The target was ribonuclease H from Anaerobutyricum.

Target sequence: MEVHIYIGTDSKAPRVQPRKYGYVLACTLKGKLATKQGFKETTGTYNRATLEAITEAVARVVKPSEIHIHTENVLILTMLEENLDRWEQNGYVTTKGEPVANGDLWKQLKEKAGENLLLSEPGKHEYSMWIQEQLKRVTTNC

Starting minibinder sequence: QINFDDFENYDVDFYAYDEDGDGDYSVLMGLLDRDTNRYVFYRLRSDMTEDEAVELVDRLWEAKNQ

Modelled complex:
Amino acid sequence: MEVHIYIGTDSKAPRVQPRKYGYVLACTLKGKLATKQGFKETTGTYNRATLEAITEAVARVVKPSEIHIHTENVLILTMLEENLDRWEQNGYVTTKGEPVANGDLWKQLKEKAGENLLLSEPGKHEYSMWIQEQLKRVTTNC
Amino acid sequence: QINFDDFENYDVDFYAYDEDGDGDYSVLMGLLDRDTNRYVFYRLRSDMTEDEAVELVDRLWEAKNQ
Repeated sequence: MEVHIYIGTDSKAPRVQPRKYGYVLACTLKGKLATKQGFKETTGTYNRATLEAITEAVARVVKPSEIHIHTENVLILTMLEENLDRWEQNGYVTTKGEPVANGDLWKQLKEKAGENLLLSEPGKHEYSMWIQEQLKRVTTNC
Repeated sequence: QINFDDFENYDVDFYAYDEDGDGDYSVLMGLLDRDTNRYVFYRLRSDMTEDEAVELVDRLWEAKNQ
């Protein structure tokens, strides 16, 4: 089954800060588009928020699928393509035996992915603007 | 290396990354081509602590967005 996950955040600022993220899962079922979505507030880096969004969306895929992950966060995509399998095999540690950054979420992502194939789709996507508009509506009264 | 005046066609972002998994961080500039969605990294600094790399990335991001 082919599934597309589209990621967005309200800020690409690299520092730890309060931020919002959202995602859309899309697939075609019997010739019809089916979608799911989620929006959350979190505190963390841009990289951690991206990884949270991906992990949460992947966990909602119920059938073995090829999962296309769409994000502008090209470092997360590079880590997914080049590092994740090695980290699973070595316990999510550096060569010095220390935990890798965000290793808790990378481990969760690999576990939630299971038999699914994760594929990288870098750049802006068809839900980029829509997610940005939805994130403006996810307001917390201050 | 890269002239900032040449960024019209790219989304530019900065990343702190332990490339070799050895606890020594690099600061990377990621260039994402808006037309092709291809991307490359340029290493701006290496051999940093995590805290040093995160601080530098933060300053670079703020300078870009002024």

All structures were computed, as was every verdict on whether a change raised, lowered or preserved binding; nothing was measured.

## Mutant 1: Y15L and W61Y

Owing to Y15L and W61Y together, the complex was predicted to weaken greatly. In the parent sequence, the best design so far, Y15 on the first strand rested against target V74 and L75. Helical W61 covered target K12, A13 and P14 and hydrogen-bonded to the K12 backbone. Both replacements were smaller and may have left those surfaces underfilled, but the mutant could not be placed reliably, and the substitutions' effects could not be separated.

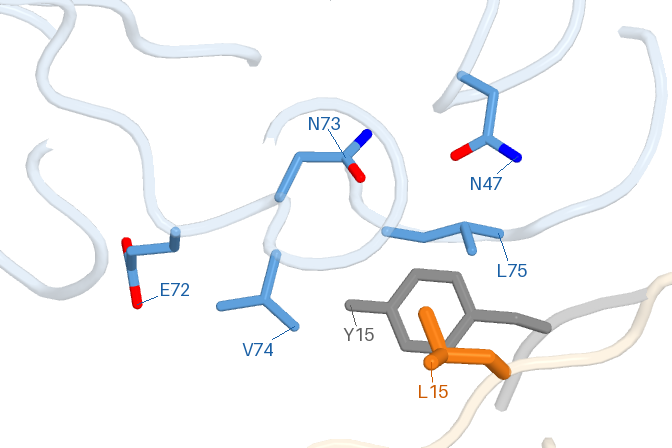
Y15L near target N73, V74 and L75, with the old side chain in gray, the new one in orange and target residues in blue. Dashes in these pictures mark polar contacts in a single prediction; the text follows the consensus of the predictions, so the two can differ.

## Mutant 2: N37L

The N37L mutant was expected to bind far less tightly than the parent sequence. N37, on the third strand, had touched target P122. Leucine might seem a natural partner for proline, yet no dependable complex emerged. This position beside a target loop may have suited a polar side chain better.

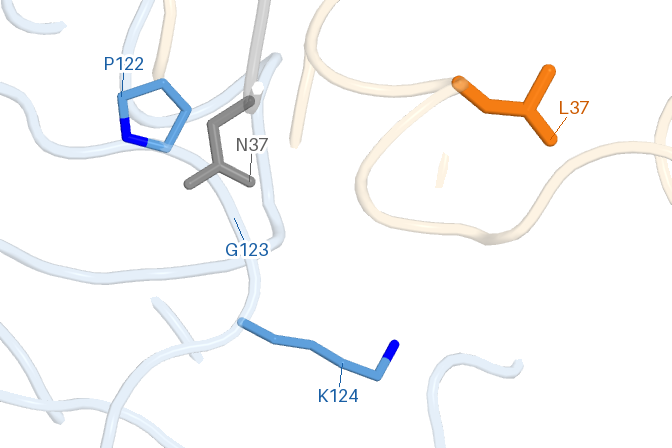
N37L, laid onto the parent's pose, beside target P122, G123 and K124.

## Mutant 3: A16D and L32Y

For A16D with L32Y, the computed outcome was strongly negative for binding. A16 on the first strand had only grazed target L75, while L32 on the second lay against target V74 and G123. A charge near a hydrophobic patch or a bulky ring in leucine's place could each have been responsible; the binding mode was too uncertain to tell.

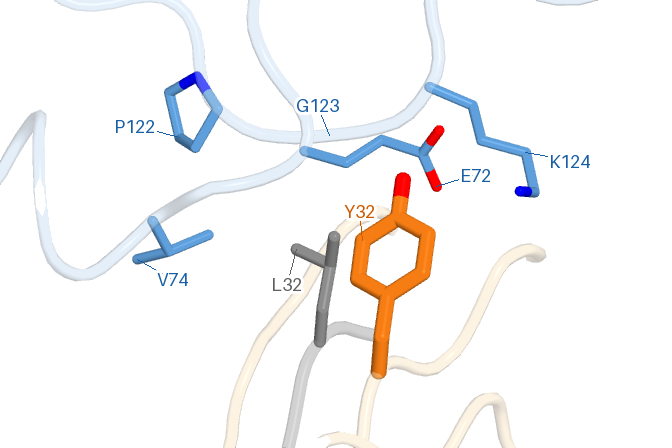
L32Y among target E72, V74, P122 and G123.

## Mutant 4: Y15F

With Y15F, the binder was predicted to bind more weakly than the parent sequence. Phenylalanine kept the contacts with target V74 and L75 and added Y46 and N73, but the binder moved. It gained contacts with target P14 and E81 while losing the salt bridge from its D11 to target K124 and the hydrogen bond from its Y17 to target N83. The Y15 hydroxyl had no hydrogen bond to the target in the parent, so any role it played was probably indirect.

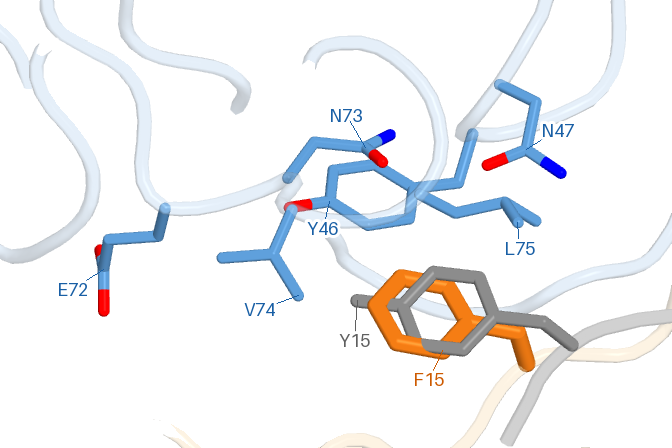
Y15F with target Y46, N73, V74 and L75.

## Mutant 5: L32Y and F41A

Pairing L32Y with F41A weakened the modelled complex severely. F41, on the third strand, had covered target V74, L75 and T78, and L32 had shared V74 with it. Alanine removed most of that side chain while tyrosine may have crowded the neighbouring site. With no trustworthy placement, neither could be singled out.

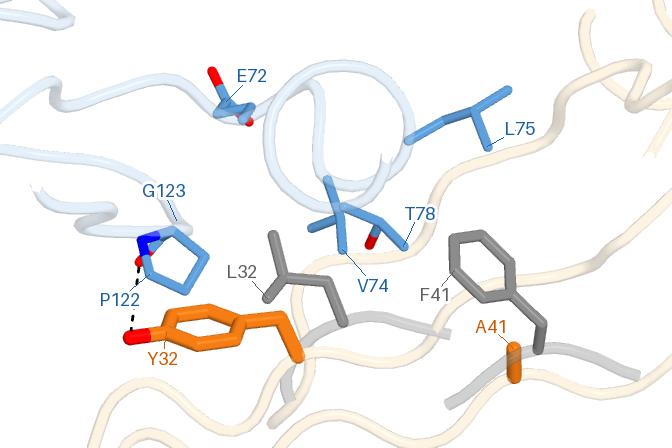
L32Y and F41A around target V74, L75, T78 and P122.

## Mutant 6: Y17F

The Y17F mutant had a far lower predicted affinity than the parent sequence. Y17, on the first strand, had leaned on target L75 and M79 and hydrogen-bonded to N83. Removing only its hydroxyl left the binder without a well-defined position. The missing hydrogen bond was probably not the whole explanation, since mutant 4 had also lost it at less cost.

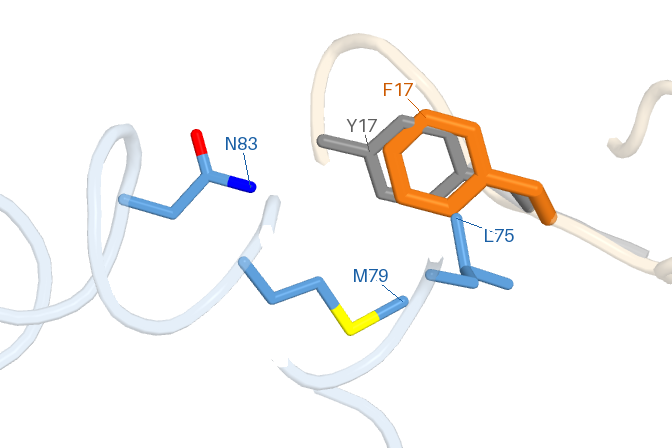
Y17F beside target L75, M79 and N83.

## Mutant 7: F41Y

Compared with the parent sequence, F41Y was computed to be very unfavorable for binding. No reliable complex was obtained. The original ring lay over target V74, L75 and T78, a largely nonpolar surface where an added hydroxyl may have lacked either room or a hydrogen-bonding partner.

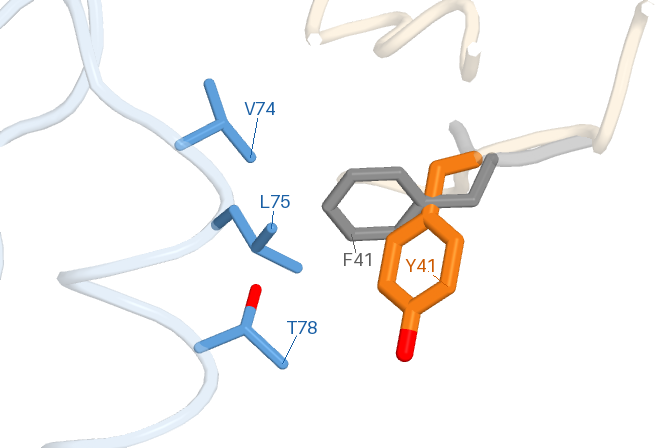
F41Y over target V74, L75 and T78.

## Mutant 8: Y39F and F41T

Carrying Y39F and F41T, the binder was expected to bind about as strongly as the parent sequence, which was retained. Y39, on the third strand, had contacted target V74 and P122 and hydrogen-bonded to T78. As the binder repositioned, F39 gave up that bond but spread across target L77, T78, E81 and S120 as well. T41 still reached target V74 and L75, though not T78. The broader contact at 39 may have offset the smaller residue at 41, where a ring was evidently dispensable in this combination.

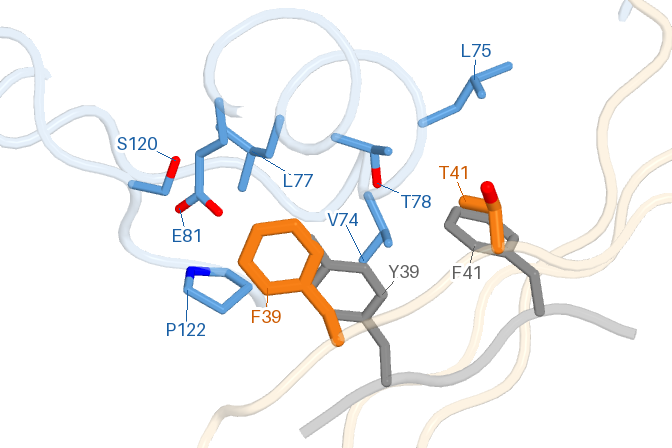
Y39F and F41T with target V74, L75, L77, T78, E81 and P122.

## Mutant 9: L32H

Owing to L32H alone, the complex was predicted to weaken sharply. The contacts of L32 with target V74 and G123 gave way to an unresolved binding mode. Histidine is flat and polar, and this result, alongside the L32Y mutants, suggested that the site preferred an aliphatic side chain to a polar ring.

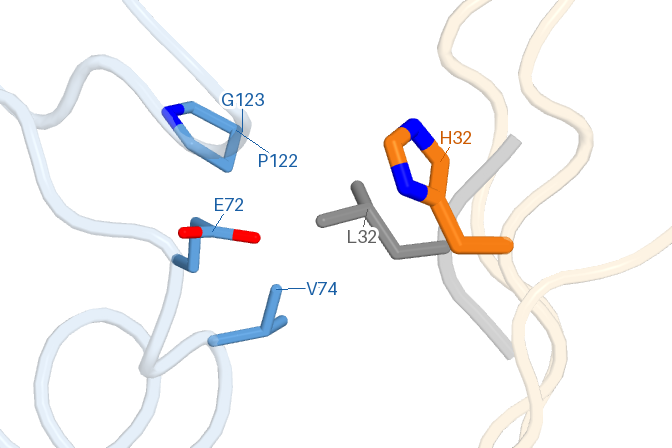
L32H near target E72, V74, P122 and G123.

## Mutant 10: D13I and D58E

The mutant combining D13I and D58E was modelled as binding much less tightly than the parent sequence. D13 on the first strand had formed a salt bridge with target K12, and helical D58 another with target R15. I13 merely lay against target K12 and Y46. E58 kept its charge and still touched R15 but no longer paired with it, perhaps because of its extra length. Binder Y15 and L32 also lost touch with target V74. Losing the charge pairs was a plausible cause, though their separate costs remained unknown.

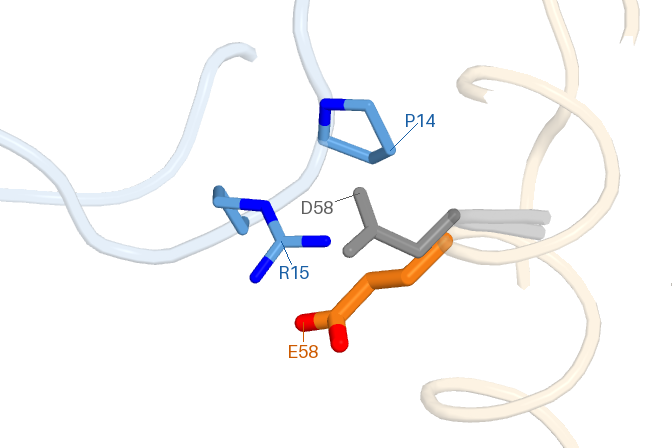
D58E beside target P14 and R15.

## Mutant 11: Y15K

For Y15K, the computed effect on binding was heavily negative. The tyrosine ring that had covered target V74 and L75 became a flexible, charged chain, and the binder could not be positioned with any certainty. Lysine was probably a poor match for that hydrophobic surface. No replacement tried at position 15 had matched tyrosine.

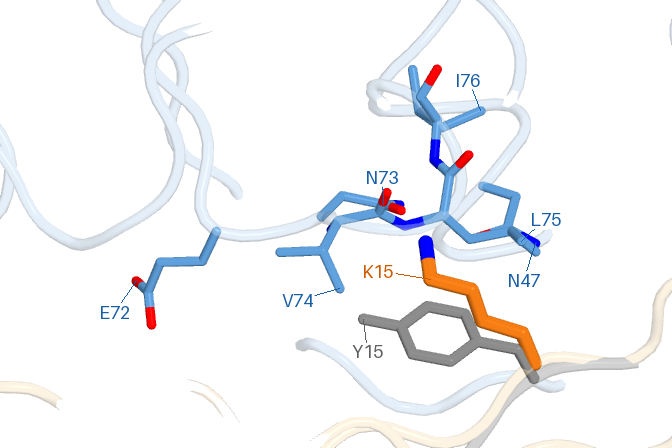
Y15K, laid onto the parent's pose, near target E72, N73, V74 and L75.

## Mutant 12: D22K and V57Q

With D22K and V57Q, predicted binding fell far below that of the parent sequence. Loop residue D22 had made a backbone hydrogen bond to target K96, whereas K22 only brushed target E98. Helical Q57 still met target P14, as valine had, but the binder settled differently and its D11 parted from target K124. A positive charge near K96 and a polar group against proline were both plausible liabilities.

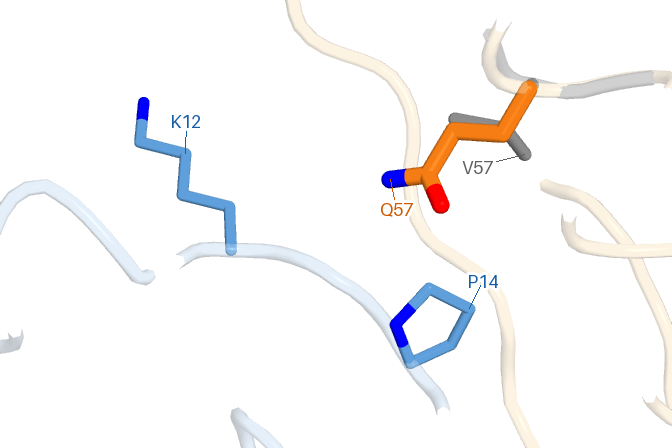
V57Q near target K12 and P14, with the old binder laid onto the new pose.

## Mutant 13: G21I

G21I was predicted to weaken the complex. G21, in a binder loop, had hydrogen-bonded through its backbone to target T95. Isoleucine instead met target P99, V100 and A101 in a displaced complex, which also lacked the links from binder D11 to target K124 and from binder Y17 to target N83. The new nonpolar contacts apparently did not make up for the rearrangement.

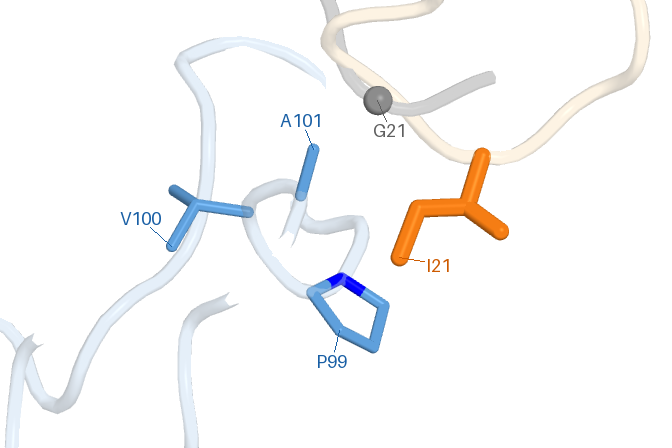
G21I against target P99, V100 and A101, with the old binder laid onto the new pose.

## Mutant 14: G21A

The G21A mutant was expected to bind far less tightly than the parent sequence. Alanine preserved the backbone hydrogen bonding to target T95, yet the binder moved, bringing its D13 near the like-charged target E72 and separating its Y15 from target V74. Both substitutions at 21 suggested that the loop benefited from glycine's conformational freedom, but the local contacts did not explain why alanine fared worse than isoleucine.

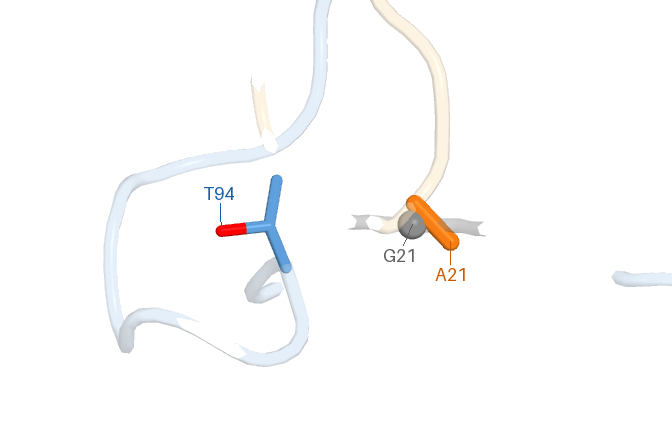
G21A beside target T94.

## Mutant 15: Y39R

Against the parent sequence, Y39R was computed to be positive for binding, and this mutant became the new parent. Arginine kept tyrosine's contact with target V74 and its hydrogen bond to T78, left P122, and formed a salt bridge with E81. Its long chain and charged tip probably suited this boundary between nonpolar and polar surface.

Elsewhere, binder Y15 traded packing against target V74 for a hydrogen bond to its backbone, A16 reached target P14, and the D20 backbone bonded to target T94. Binder D11 lost both its salt bridge with target K124 and its unfavorable proximity to target E72, so that bridge was not essential to a predicted gain.

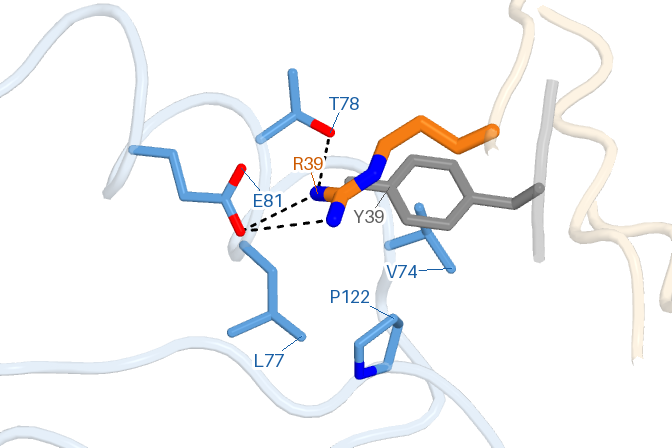
Y39R with target V74, T78, E81 and P122.

## Mutant 16: D13N and N37M

With D13N and N37M, the binder was predicted to bind much more weakly than the Y39R parent sequence. Asparagine removed the charge that had paired with target K12, and methionine put a hydrophobic chain where N37 had touched target P122. No credible complex was found. Each substitution echoed an earlier loss, in mutants 10 and 2 respectively, but neither was tested alone.

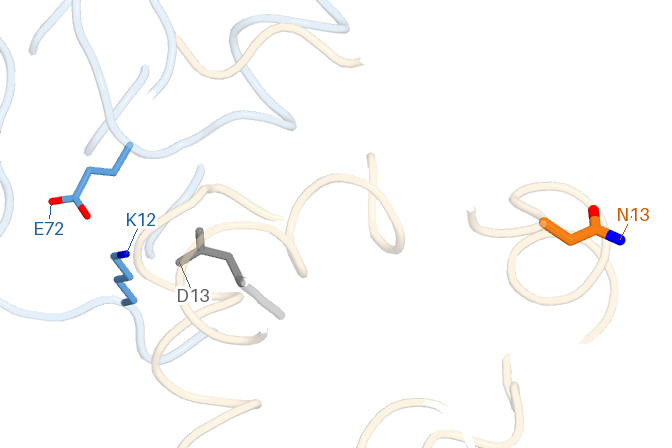
D13N, laid onto the parent's pose, near target K12 and E72.

## Mutant 17: N37K and R39H

Owing to N37K and R39H together, the modelled complex strengthened relative to the parent sequence, and both were kept. H39 retained the contact with target V74 and the hydrogen bond to T78 but dropped the salt bridge with E81, which was therefore not required. K37 only skimmed target P122, G123 and K124, and binder D11 regained its salt bridge with K124. That recovery may have helped, as may a polar residue at the edge of the interface, but the gain could not be assigned to either substitution.

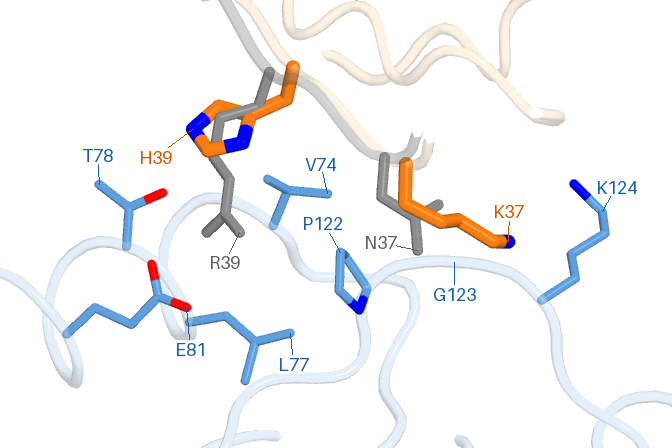
R39H and N37K with target V74, T78, E81, P122 and K124.

## The resulting design

Mutant 17 was the best design overall. It differed from the start by N37K and Y39H, and was predicted to bind far better, with a confidently modelled interface.

Final sequence: QINFDDFENYDVDFYAYDEDGDGDYSVLMGLLDRDTKRHVFYRLRSDMTEDEAVELVDRLWEAKNQ

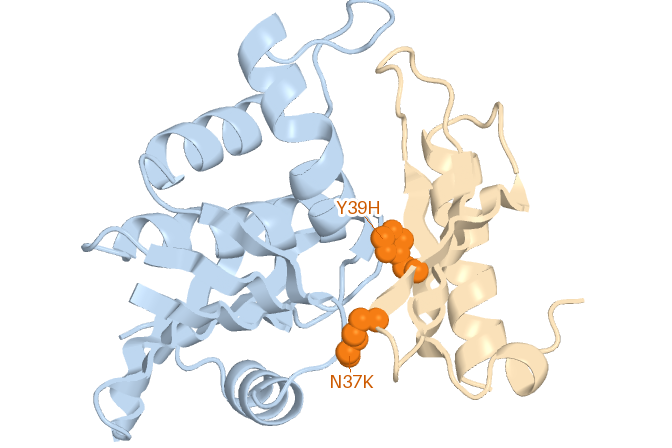
The whole final complex, with the target in pale blue, the binder in pale orange and the side chains that differ from the start as orange spheres.

The predictions favored a binder sheet covering target V74, L75, T78 and M79 with Y15, Y17, L28, L32 and F41. Tyrosine was preferred at 15 and 17, although the bond from Y17 to target N83 was absent from the final model. Leucine was preferred at 32 and phenylalanine at 41, where threonine was tolerated in combination with Y39F. Binder position 39 was the most adaptable, and both improved mutants placed there a polar side chain that touched target V74 and hydrogen-bonded to T78.

Around this core, the favored design paired acidic binder residues with basic target residues: D11 with K124, D13 with K12, D20 and D22 with K96, and D58 with R15. Binder A16, V54 and V57 supplied small nonpolar contacts to target P14, and W61 lay against target K12. Several of these were never varied, or were varied only in pairs, so their individual importance remained uncertain.

The predictions argued for keeping glycine at 21 and a polar residue at 37. They argued against polar rings at 32, a hydroxyl added to F41, removal of the hydroxyl from Y15 or Y17, and, more tentatively, loss of the charge at 13.